The target is a STAS/SEC14 domain-containing protein from Oceanicoccus, and the binder is a 63-residue minibinder.

Target sequence: MAFKLEWSGKTVSCHWSGVVKGHDLVTANRLIHSDARFDDLRYMLFLMADIEQVDVTIEDVEKLAAMGIGAAKSNSSLRCATVSTDDDWYGLSSFYQMHMDEAAGPSWSLGLFKTREAAEEWLFDECFI
Starting binder: MNFIFEFADANLDEMSAKELFRLFMKVLRIIRKKLKDGGADTSELKKEIKELWEAYQKRKKKQ

Computed backbone of the complex, before any changes:
Amino acid sequence: MAFKLEWSGKTVSCHWSGVVKGHDLVTANRLIHSDARFDDLRYMLFLMADIEQVDVTIEDVEKLAAMGIGAAKSNSSLRCATVSTDDDWYGLSSFYQMHMDEAAGPSWSLGLFKTREAAEEWLFDECFI
Amino acid sequence: MNFIFEFADANLDEMSAKELFRLFMKVLRIIRKKLKDGGADTSELKKEIKELWEAYQKRKKKQ
């Protein structure tokens, strides 16, 4: 698998490595959204800094956004941070955010960061919580 | 008319991968601004943003 999940308190961290494919992203998000802990989850952290390649289509991202819109109905208070320096992932994540923005009503807070330190600072800051 | 050409003021076939990526990000910002302002139809822009992403990916492989 291209990822490993780590649950700690109200945070899930997803550690990515190697080639990230659309079906891996779908699988990871499905595992998180279907977990019994999801309803109480507050923070998601996607660590993509060590990946070798993004092999994800725009259509894959549309599917991920549809999944996220559905999941947000069950848990509308998540803060989600992605850590990546890859232009492809930065572009695809921004396209994902556009679809989440288009969905009616308040939903998840989404952030993109170049370092884990910046992501965690944003994710756990009392001003944002 | 291709709405993307109006934003770039250039032919996509002559743009580098880096230029195409910058245009992709610019068009995304425009779409998100229109969504915040409400009432705007973004369906044409969303169609063109996908074509732009494909052009970017294709150009990246050649460069």

All structures and outcomes here are computed: each design's effect on binding was predicted by scoring a modelled interface, and nothing was measured.

### Trial 1: L28K/I31E/R32L/K46A

Four changes were made to the starting design. Three were in the binder's first helix. L28 lay against the target's S94, F95 and M98, and I31 touched M98. R32 made an H-bond to Q97 and a salt bridge with D101, and also lay against M98. The fourth, K46 in the second helix, touched M98 and formed a salt bridge with E102.

The combination ranked far worse, so the starting design remained the best design so far. The model could not place this variant reliably, so its new contacts cannot be read. A likely reason is mismatched chemistry: two greasy side chains became charged, while two positive charges near the target's acids disappeared. The trial cannot say which change mattered most.

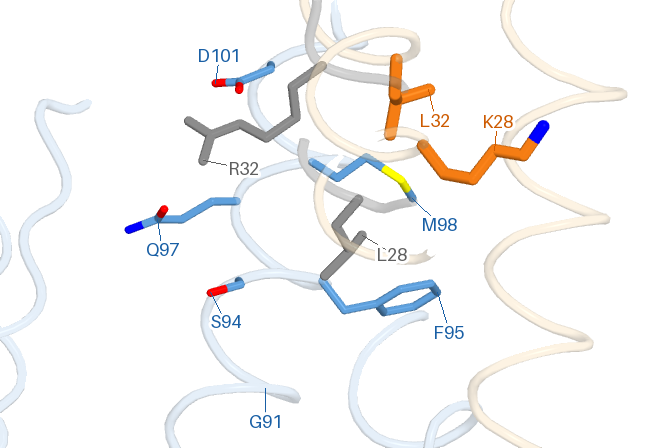
Close-up of L28K and R32L, with the old side chains gray, the new ones orange and the target's G91, S94, F95, Q97, M98 and D101 blue; the variant is laid onto the earlier design's pose. Here and below, any dashes link polar atoms that lie close in one sampled model; a bond that most other predictions lack is treated as absent in the text.

### Trial 2: E54H

E54, in the binder's second helix, sat close to the target's E59, placing two negative charges near each other. This single change replaced it with histidine.

E54H was predicted to be beneficial and was carried forward, making this the best design so far. H54 formed an H-bond to E59. Nearby, F24 now also touched the target's I58, K50 lay against E62, and Y56 lay against D88. The probable gain was the removal of a like-charge clash in favor of a polar partner for E59.

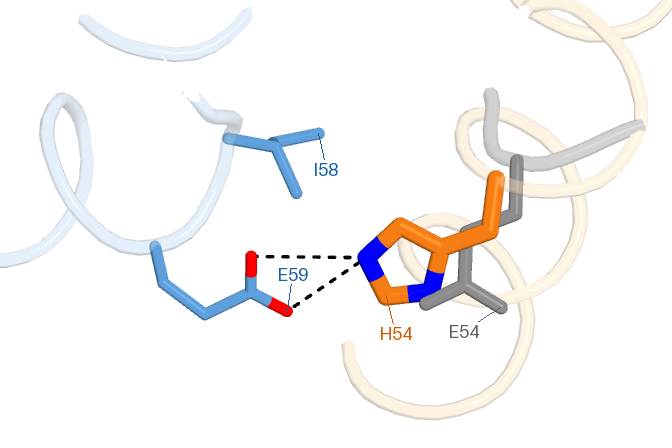
Close-up of E54H with the target's I58 and E59.

### Trial 3: L28I

L28, in the middle of the first helix, lay against the target's S94, F95 and M98. Here it became isoleucine, a side chain of the same size and greasiness but a different shape.

The change was predicted to be neutral, and the best design so far stayed as it was. I28 kept S94 and F95 but lost M98. The similar size and greasiness of the two residues probably explain why so little changed.

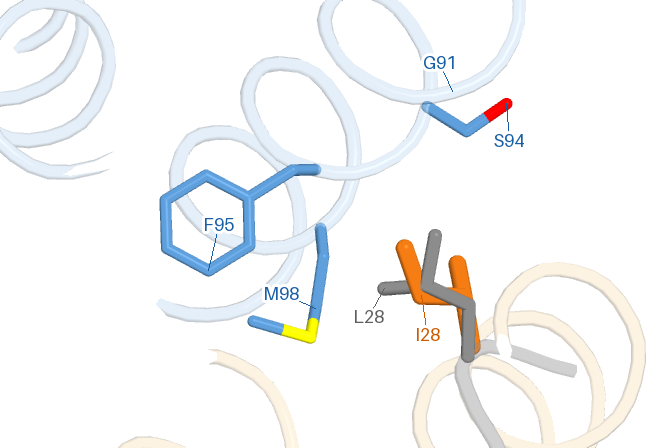
Close-up of L28I with the target's G91, S94, F95 and M98.

### Trial 4: W53M

W53, in the second helix, spread across four target residues: I58, D88, G91 and L92. The change put methionine there, which is still greasy but smaller and without a ring.

W53M ranked worse and was not kept. M53 held on to I58 and L92 but lost D88 and G91. Two contacts appeared elsewhere: L35 reached M98, and the side chain of Q57 made an H-bond to the backbone of the target's V56. They did not make up the difference in the ranking. The likely reason is that methionine covers less surface than tryptophan.

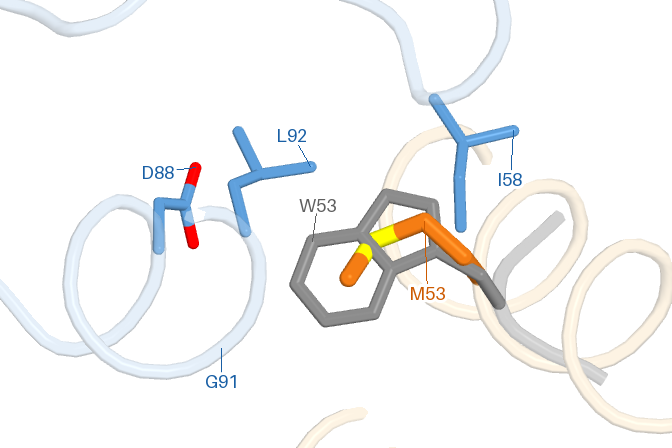
Close-up of W53M with the target's I58, D88, G91 and L92.

### Trial 5: F21V

F21, in the first helix, lay against the target's D87 and G91. Valine is also greasy, but much smaller.

The change was predicted to be damaging, so F21 stayed. V21 still touched D87 but no longer G91. K18 gained a salt bridge with D87, while two H-bonds were lost: H54 to E59 and Q57 to D88. The smaller side chain probably filled the site less well.

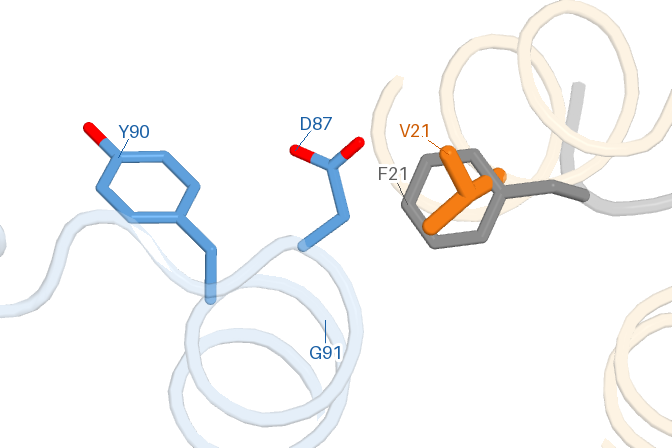
Close-up of F21V with the target's D87, Y90 and G91.

### Trial 6: F24Y/I31T/K33Q/L35I

All four changes fell in the first helix. F24 lay against the target's I58 and G91, I31 against M98, and L35 against E102. K33 had no steady contact with the target.

The set ranked better, and all four changes were carried forward into a new best design so far. Y24 kept both of F24's contacts, and its side chain added an H-bond to the backbone of G91. T31 still touched M98, I35 touched both M98 and E102, and Q33 remained without a steady contact. I49, in the second helix, also gained M98. The extra H-bond from Y24 is a plausible contributor, but the changes came together, so none can claim the credit.

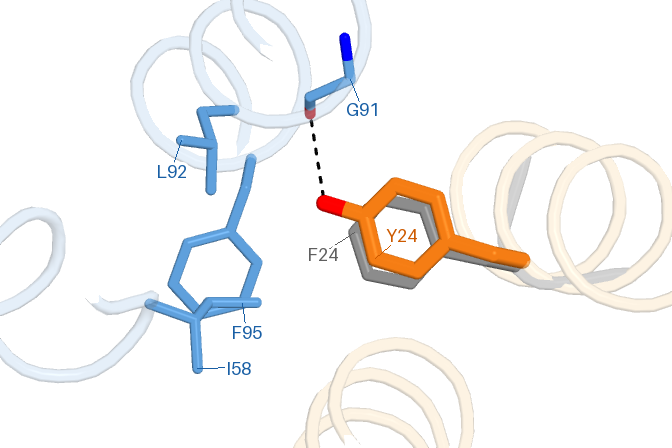
Close-up of F24Y with the target's I58, G91, L92 and F95.

### Trial 7: F21H/I49N/W53H/H54K

This trial changed one residue in the first helix and three in the second. F21 lay against the target's D87 and G91, I49 against F95 and M98, and W53 against I58, D88, G91 and L92. H54 touched I58 and made an H-bond to E59.

The combination ranked worse and was dropped. H21 made only slight contact with D87, D88 and G91, and N49 only slight contact with F95. H53 kept I58 and L92 alone. K54 did form a salt bridge with E59 and still touched I58, but the design as a whole lost ground. Q57 exchanged its H-bond to D88 for one to the backbone of V56. The likely cause is the loss of greasy surface at positions 21, 49 and 53, though their shares cannot be separated.

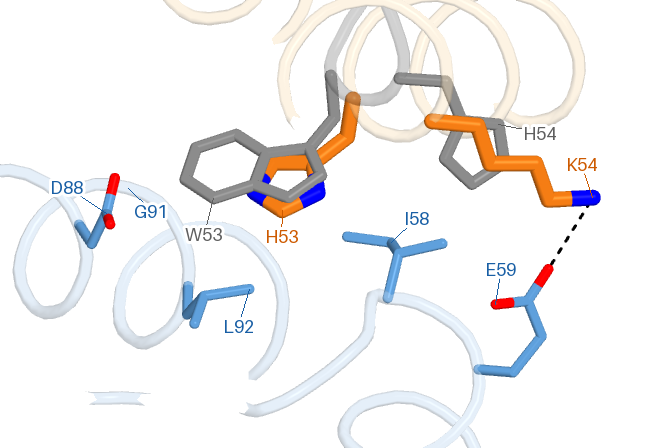
Close-up of W53H and H54K with the target's I58, E59, D88, G91 and L92.

### Trial 8: M25F/R32V/W53R/K60H

In the first helix, M25 lay against the target's Y90, and R32 held Q97 by an H-bond and D101 by a salt bridge while also touching M98. In the second helix, W53 covered I58, D88, G91 and L92, and K60 formed a salt bridge with D88.

Together these changes were predicted to be severely deleterious, and none was kept. The model gave no dependable placement, so the new contacts are unknown. One reasonable inference is that a charged arginine was a poor substitute for the broad, greasy W53, while R32V removed a positive charge facing D101. The effect of M25F cannot be isolated.

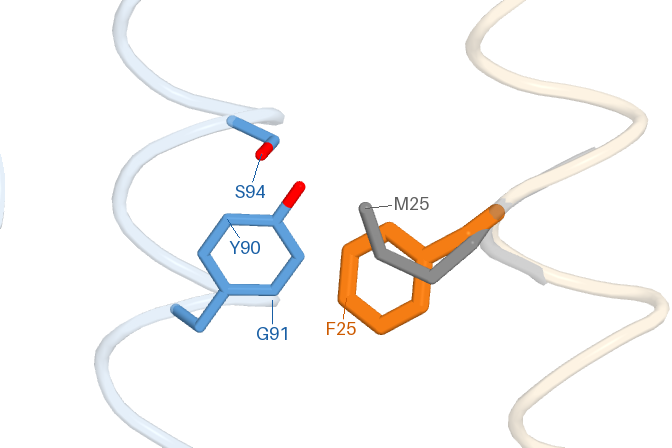
Close-up of M25F with the target's Y90, G91 and S94, the variant laid onto the earlier design's pose.

### Trial 9: F21Q/L28F/K50L/H54Y

F21 touched the target's D87 and G91, and L28 touched S94, F95 and M98. In the second helix, K50 lay against I58, E62 and F95 and formed a salt bridge with E62, while H54 touched I58 and made an H-bond to E59.

The set ranked far worse, leaving the best design so far unchanged. Q21 kept only D87. F28 gave up F95 and touched Q97 instead. L50 still lay against I58 and F95 but had no salt bridge, and Y54 made only slight contact with I58. Y24 also lost I58. The loss of K50's charge opposite E62 probably hurt, but three other changes came with it.

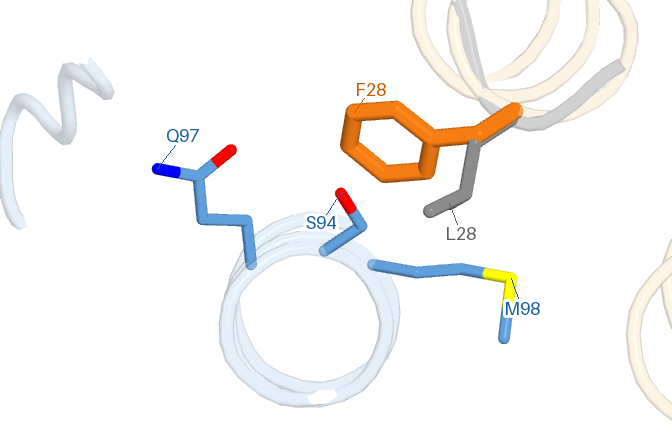
Close-up of L28F with the target's S94, Q97 and M98, the old binder laid onto the new pose.

### Trial 10: K50R

K50 was now changed alone. It lay against the target's I58, E62 and F95 and formed a salt bridge with E62. Arginine is also long and positively charged.

The change was predicted to be tolerated, with no real shift in rank, so K50 remained. R50 kept the salt bridge with E62 and its contacts with I58 and F95. The preserved positive charge is the likely reason.

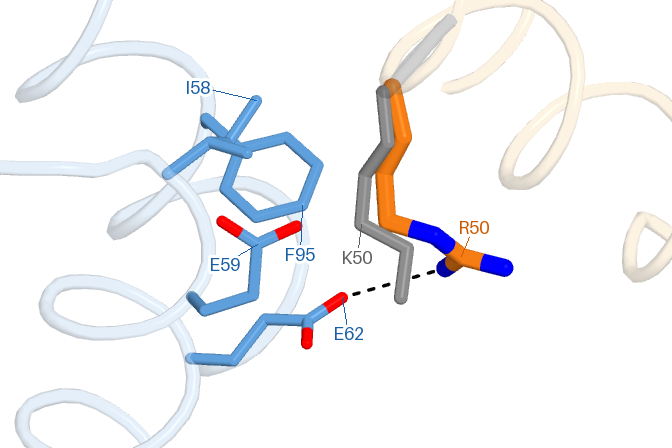
Close-up of K50R with the target's I58, E59, E62 and F95.

### Trial 11: F21L/I35L/K46R/Q57E

In the first helix, F21 touched the target's D87 and G91, and I35 touched M98 and E102. In the second, K46 lay against M98 and formed a salt bridge with E102, and Q57 made an H-bond to D88.

This combination ranked worse and was not adopted. L21 had no steady contact with the target, and L35 kept only E102. R46 preserved both of K46's contacts. E57 lost the H-bond to D88 and made only slight contact with V56. Losing F21's ring and placing a negative charge near the acidic D88 are both plausible causes, and the trial cannot separate them.

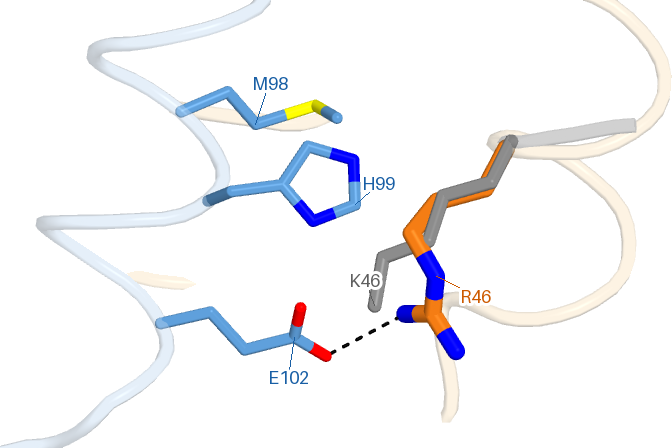
Close-up of K46R with the target's M98, H99 and E102.

### Trial 12: Y24V/K50R/H54F/K60R

Y24 lay against the target's I58 and G91, with its side chain making an H-bond to the backbone of G91. K50 touched I58, E62 and F95 and formed a salt bridge with E62. H54 touched I58 and made an H-bond to E59, and K60 formed a salt bridge with D88.

The group was predicted to be severely damaging and was rejected. V24 and F54 had no steady contact with the target. R50 and R60 kept their salt bridges. Since K50R had been tolerated alone, suspicion falls more on the lost contacts at 24 and 54, though neither was isolated here.

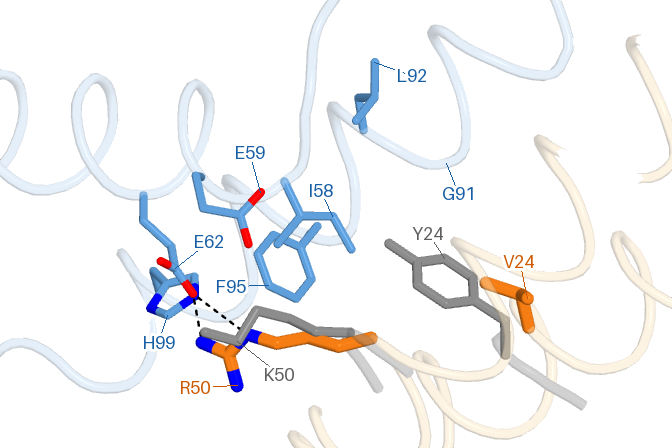
Close-up of Y24V and K50R with the target's I58, E59, E62, G91, L92, F95 and H99.

### Trial 13: Y24R

This trial changed position 24 alone. Y24 still lay against the target's I58 and G91 and made its H-bond to the backbone of G91. Arginine is long and positively charged, with no aromatic ring.

The single change ranked far worse, so Y24 stayed. R24 touched G91 but lost both I58 and the H-bond. Contacts also faded around it: F21 lost G91, M25 lost Y90, and I49 lost M98. A charged side chain probably suited this partly greasy spot less well than an uncharged aromatic one.

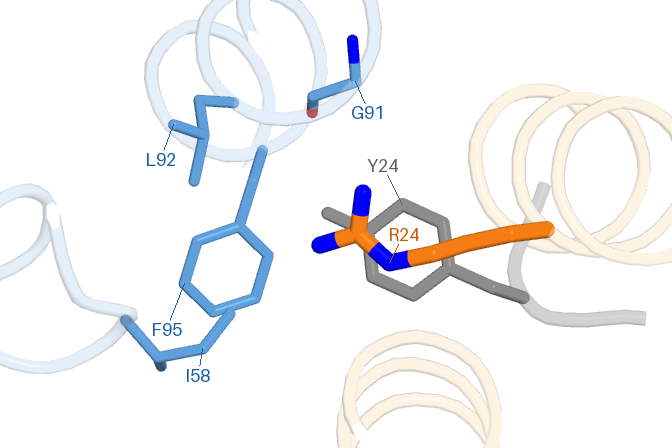
Close-up of Y24R with the target's I58, G91, L92 and F95.

### Trial 14: R32H/I49Y/W53A/H54R

R32 touched the target's Q97 and M98, with an H-bond to Q97 and a salt bridge with D101. I49 lay against F95 and M98, W53 against I58, D88, G91 and L92, and H54 against I58, with an H-bond to E59.

Together the changes were predicted to be strongly deleterious, and the best design so far stood. H32 kept its contacts with Q97 and M98 but had only an H-bond to D101. Y49 kept F95 alone, and A53 kept I58 alone. R54 formed a salt bridge with E59, which did not rescue the design. The sharp loss of surface at position 53 is a likely contributor, but not a proven one.

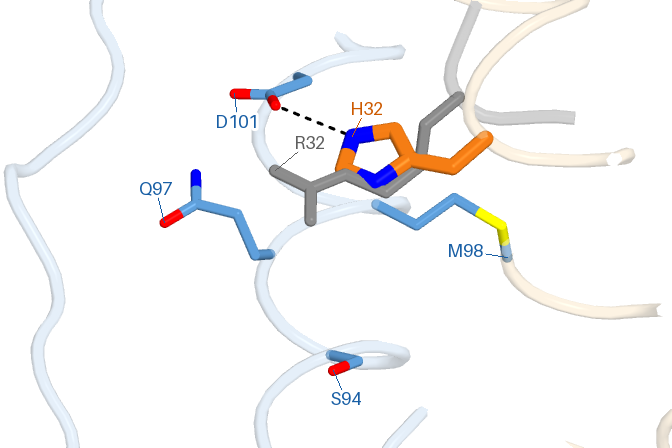
Close-up of R32H with the target's S94, Q97, M98 and D101.

### Trial 15: E48A

E48, in the second helix, had no steady contact with the target. Alanine removed its charge and most of its side chain.

The ranking was essentially unchanged, and E48 was retained. A48 made no steady contact either. A residue that does not touch the target probably has little to lose there.

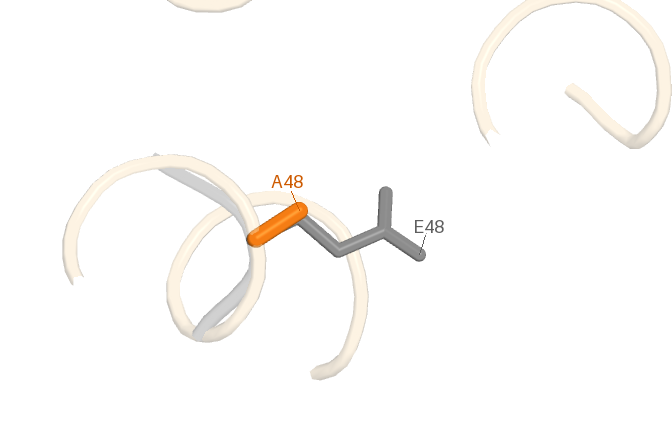
Close-up of E48A, with no target residue close enough to be drawn.

### Trial 16: L28I

The change from Trial 3 was repeated, now in the newer background. L28 again lay against the target's S94, F95 and M98.

It was once more predicted to be neutral, and L28 stayed. I28 kept S94 and F95 and lost M98, and I35 lost M98 as well. Similar size and greasiness again offer the simplest explanation.

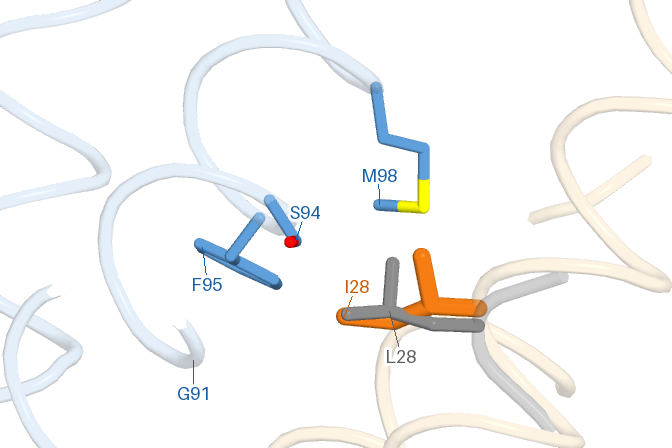
Close-up of L28I with the target's G91, S94, F95 and M98.

### Trial 17: Y24H/I35A/K50N/Y56L

Y24 touched the target's I58 and G91 and made an H-bond to the backbone of G91. I35 lay against M98 and E102. K50 touched I58, E62 and F95 and held E62 by a salt bridge, and Y56 lay against D88 and made an H-bond to it.

The combination ranked far worse and was discarded. The model settled on no reliable placement, so the new contacts cannot be read. Losing the positive charge opposite E62 and the larger side chains at 24 and 35 may all have contributed.

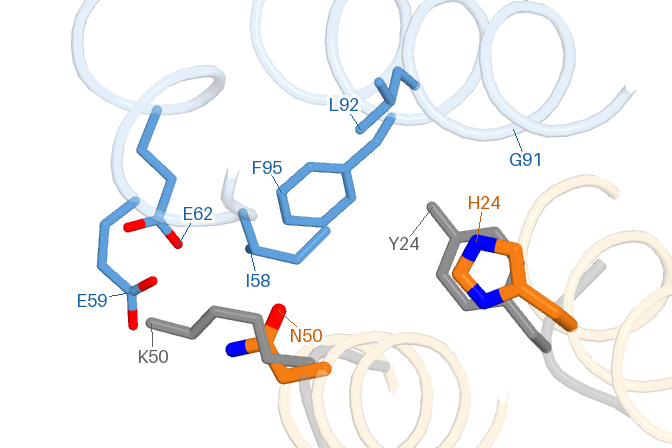
Close-up of Y24H and K50N with the target's I58, E59, E62, G91, L92 and F95.

### The final design

The overall best was the design from Trial 6. It carries E54H together with F24Y/I31T/K33Q/L35I, and it ranked better than the starting binder.

Final binder: MNFIFEFADANLDEMSAKELFRLYMKVLRITRQKIKDGGADTSELKKEIKELWHAYQKRKKKQ

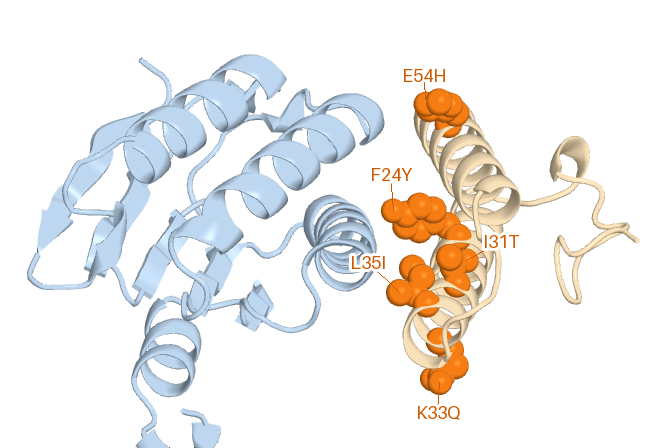
The whole final complex, with the target pale blue, the binder pale orange and the side chains that differ from the start shown as orange spheres.

### What this target wants from a binder

The target's site mixes greasy residues (I58, L92, F95, M98) with many acids (E59, E62, D87, D88, D101, E102). The predictions favor a binder that answers both.

For the greasy part, they favor large side chains. Position 53 wants tryptophan: methionine alone ranked worse, and histidine, arginine and alanine appeared only in losing groups. Position 21 wants phenylalanine, since valine alone ranked worse. Position 24 favors phenylalanine or tyrosine. Arginine alone was severely damaging there, and valine and histidine fell in groups. Position 28 accepts leucine or isoleucine equally.

For the acids, they favor positive charge. Lysine and arginine served equally at position 50. R32, K46 and K60 also form salt bridges in the final model, but they were changed only in groups, so their individual importance is less certain. At position 54, histidine beat glutamate. Lysine and arginine formed salt bridges with E59 there, but only within losing groups, so they remain unsettled.

The main things to avoid are small or charged replacements for the large aromatics, and new negative charges facing the target's acids. Position 48, which has no steady contact with the target, seems free to vary.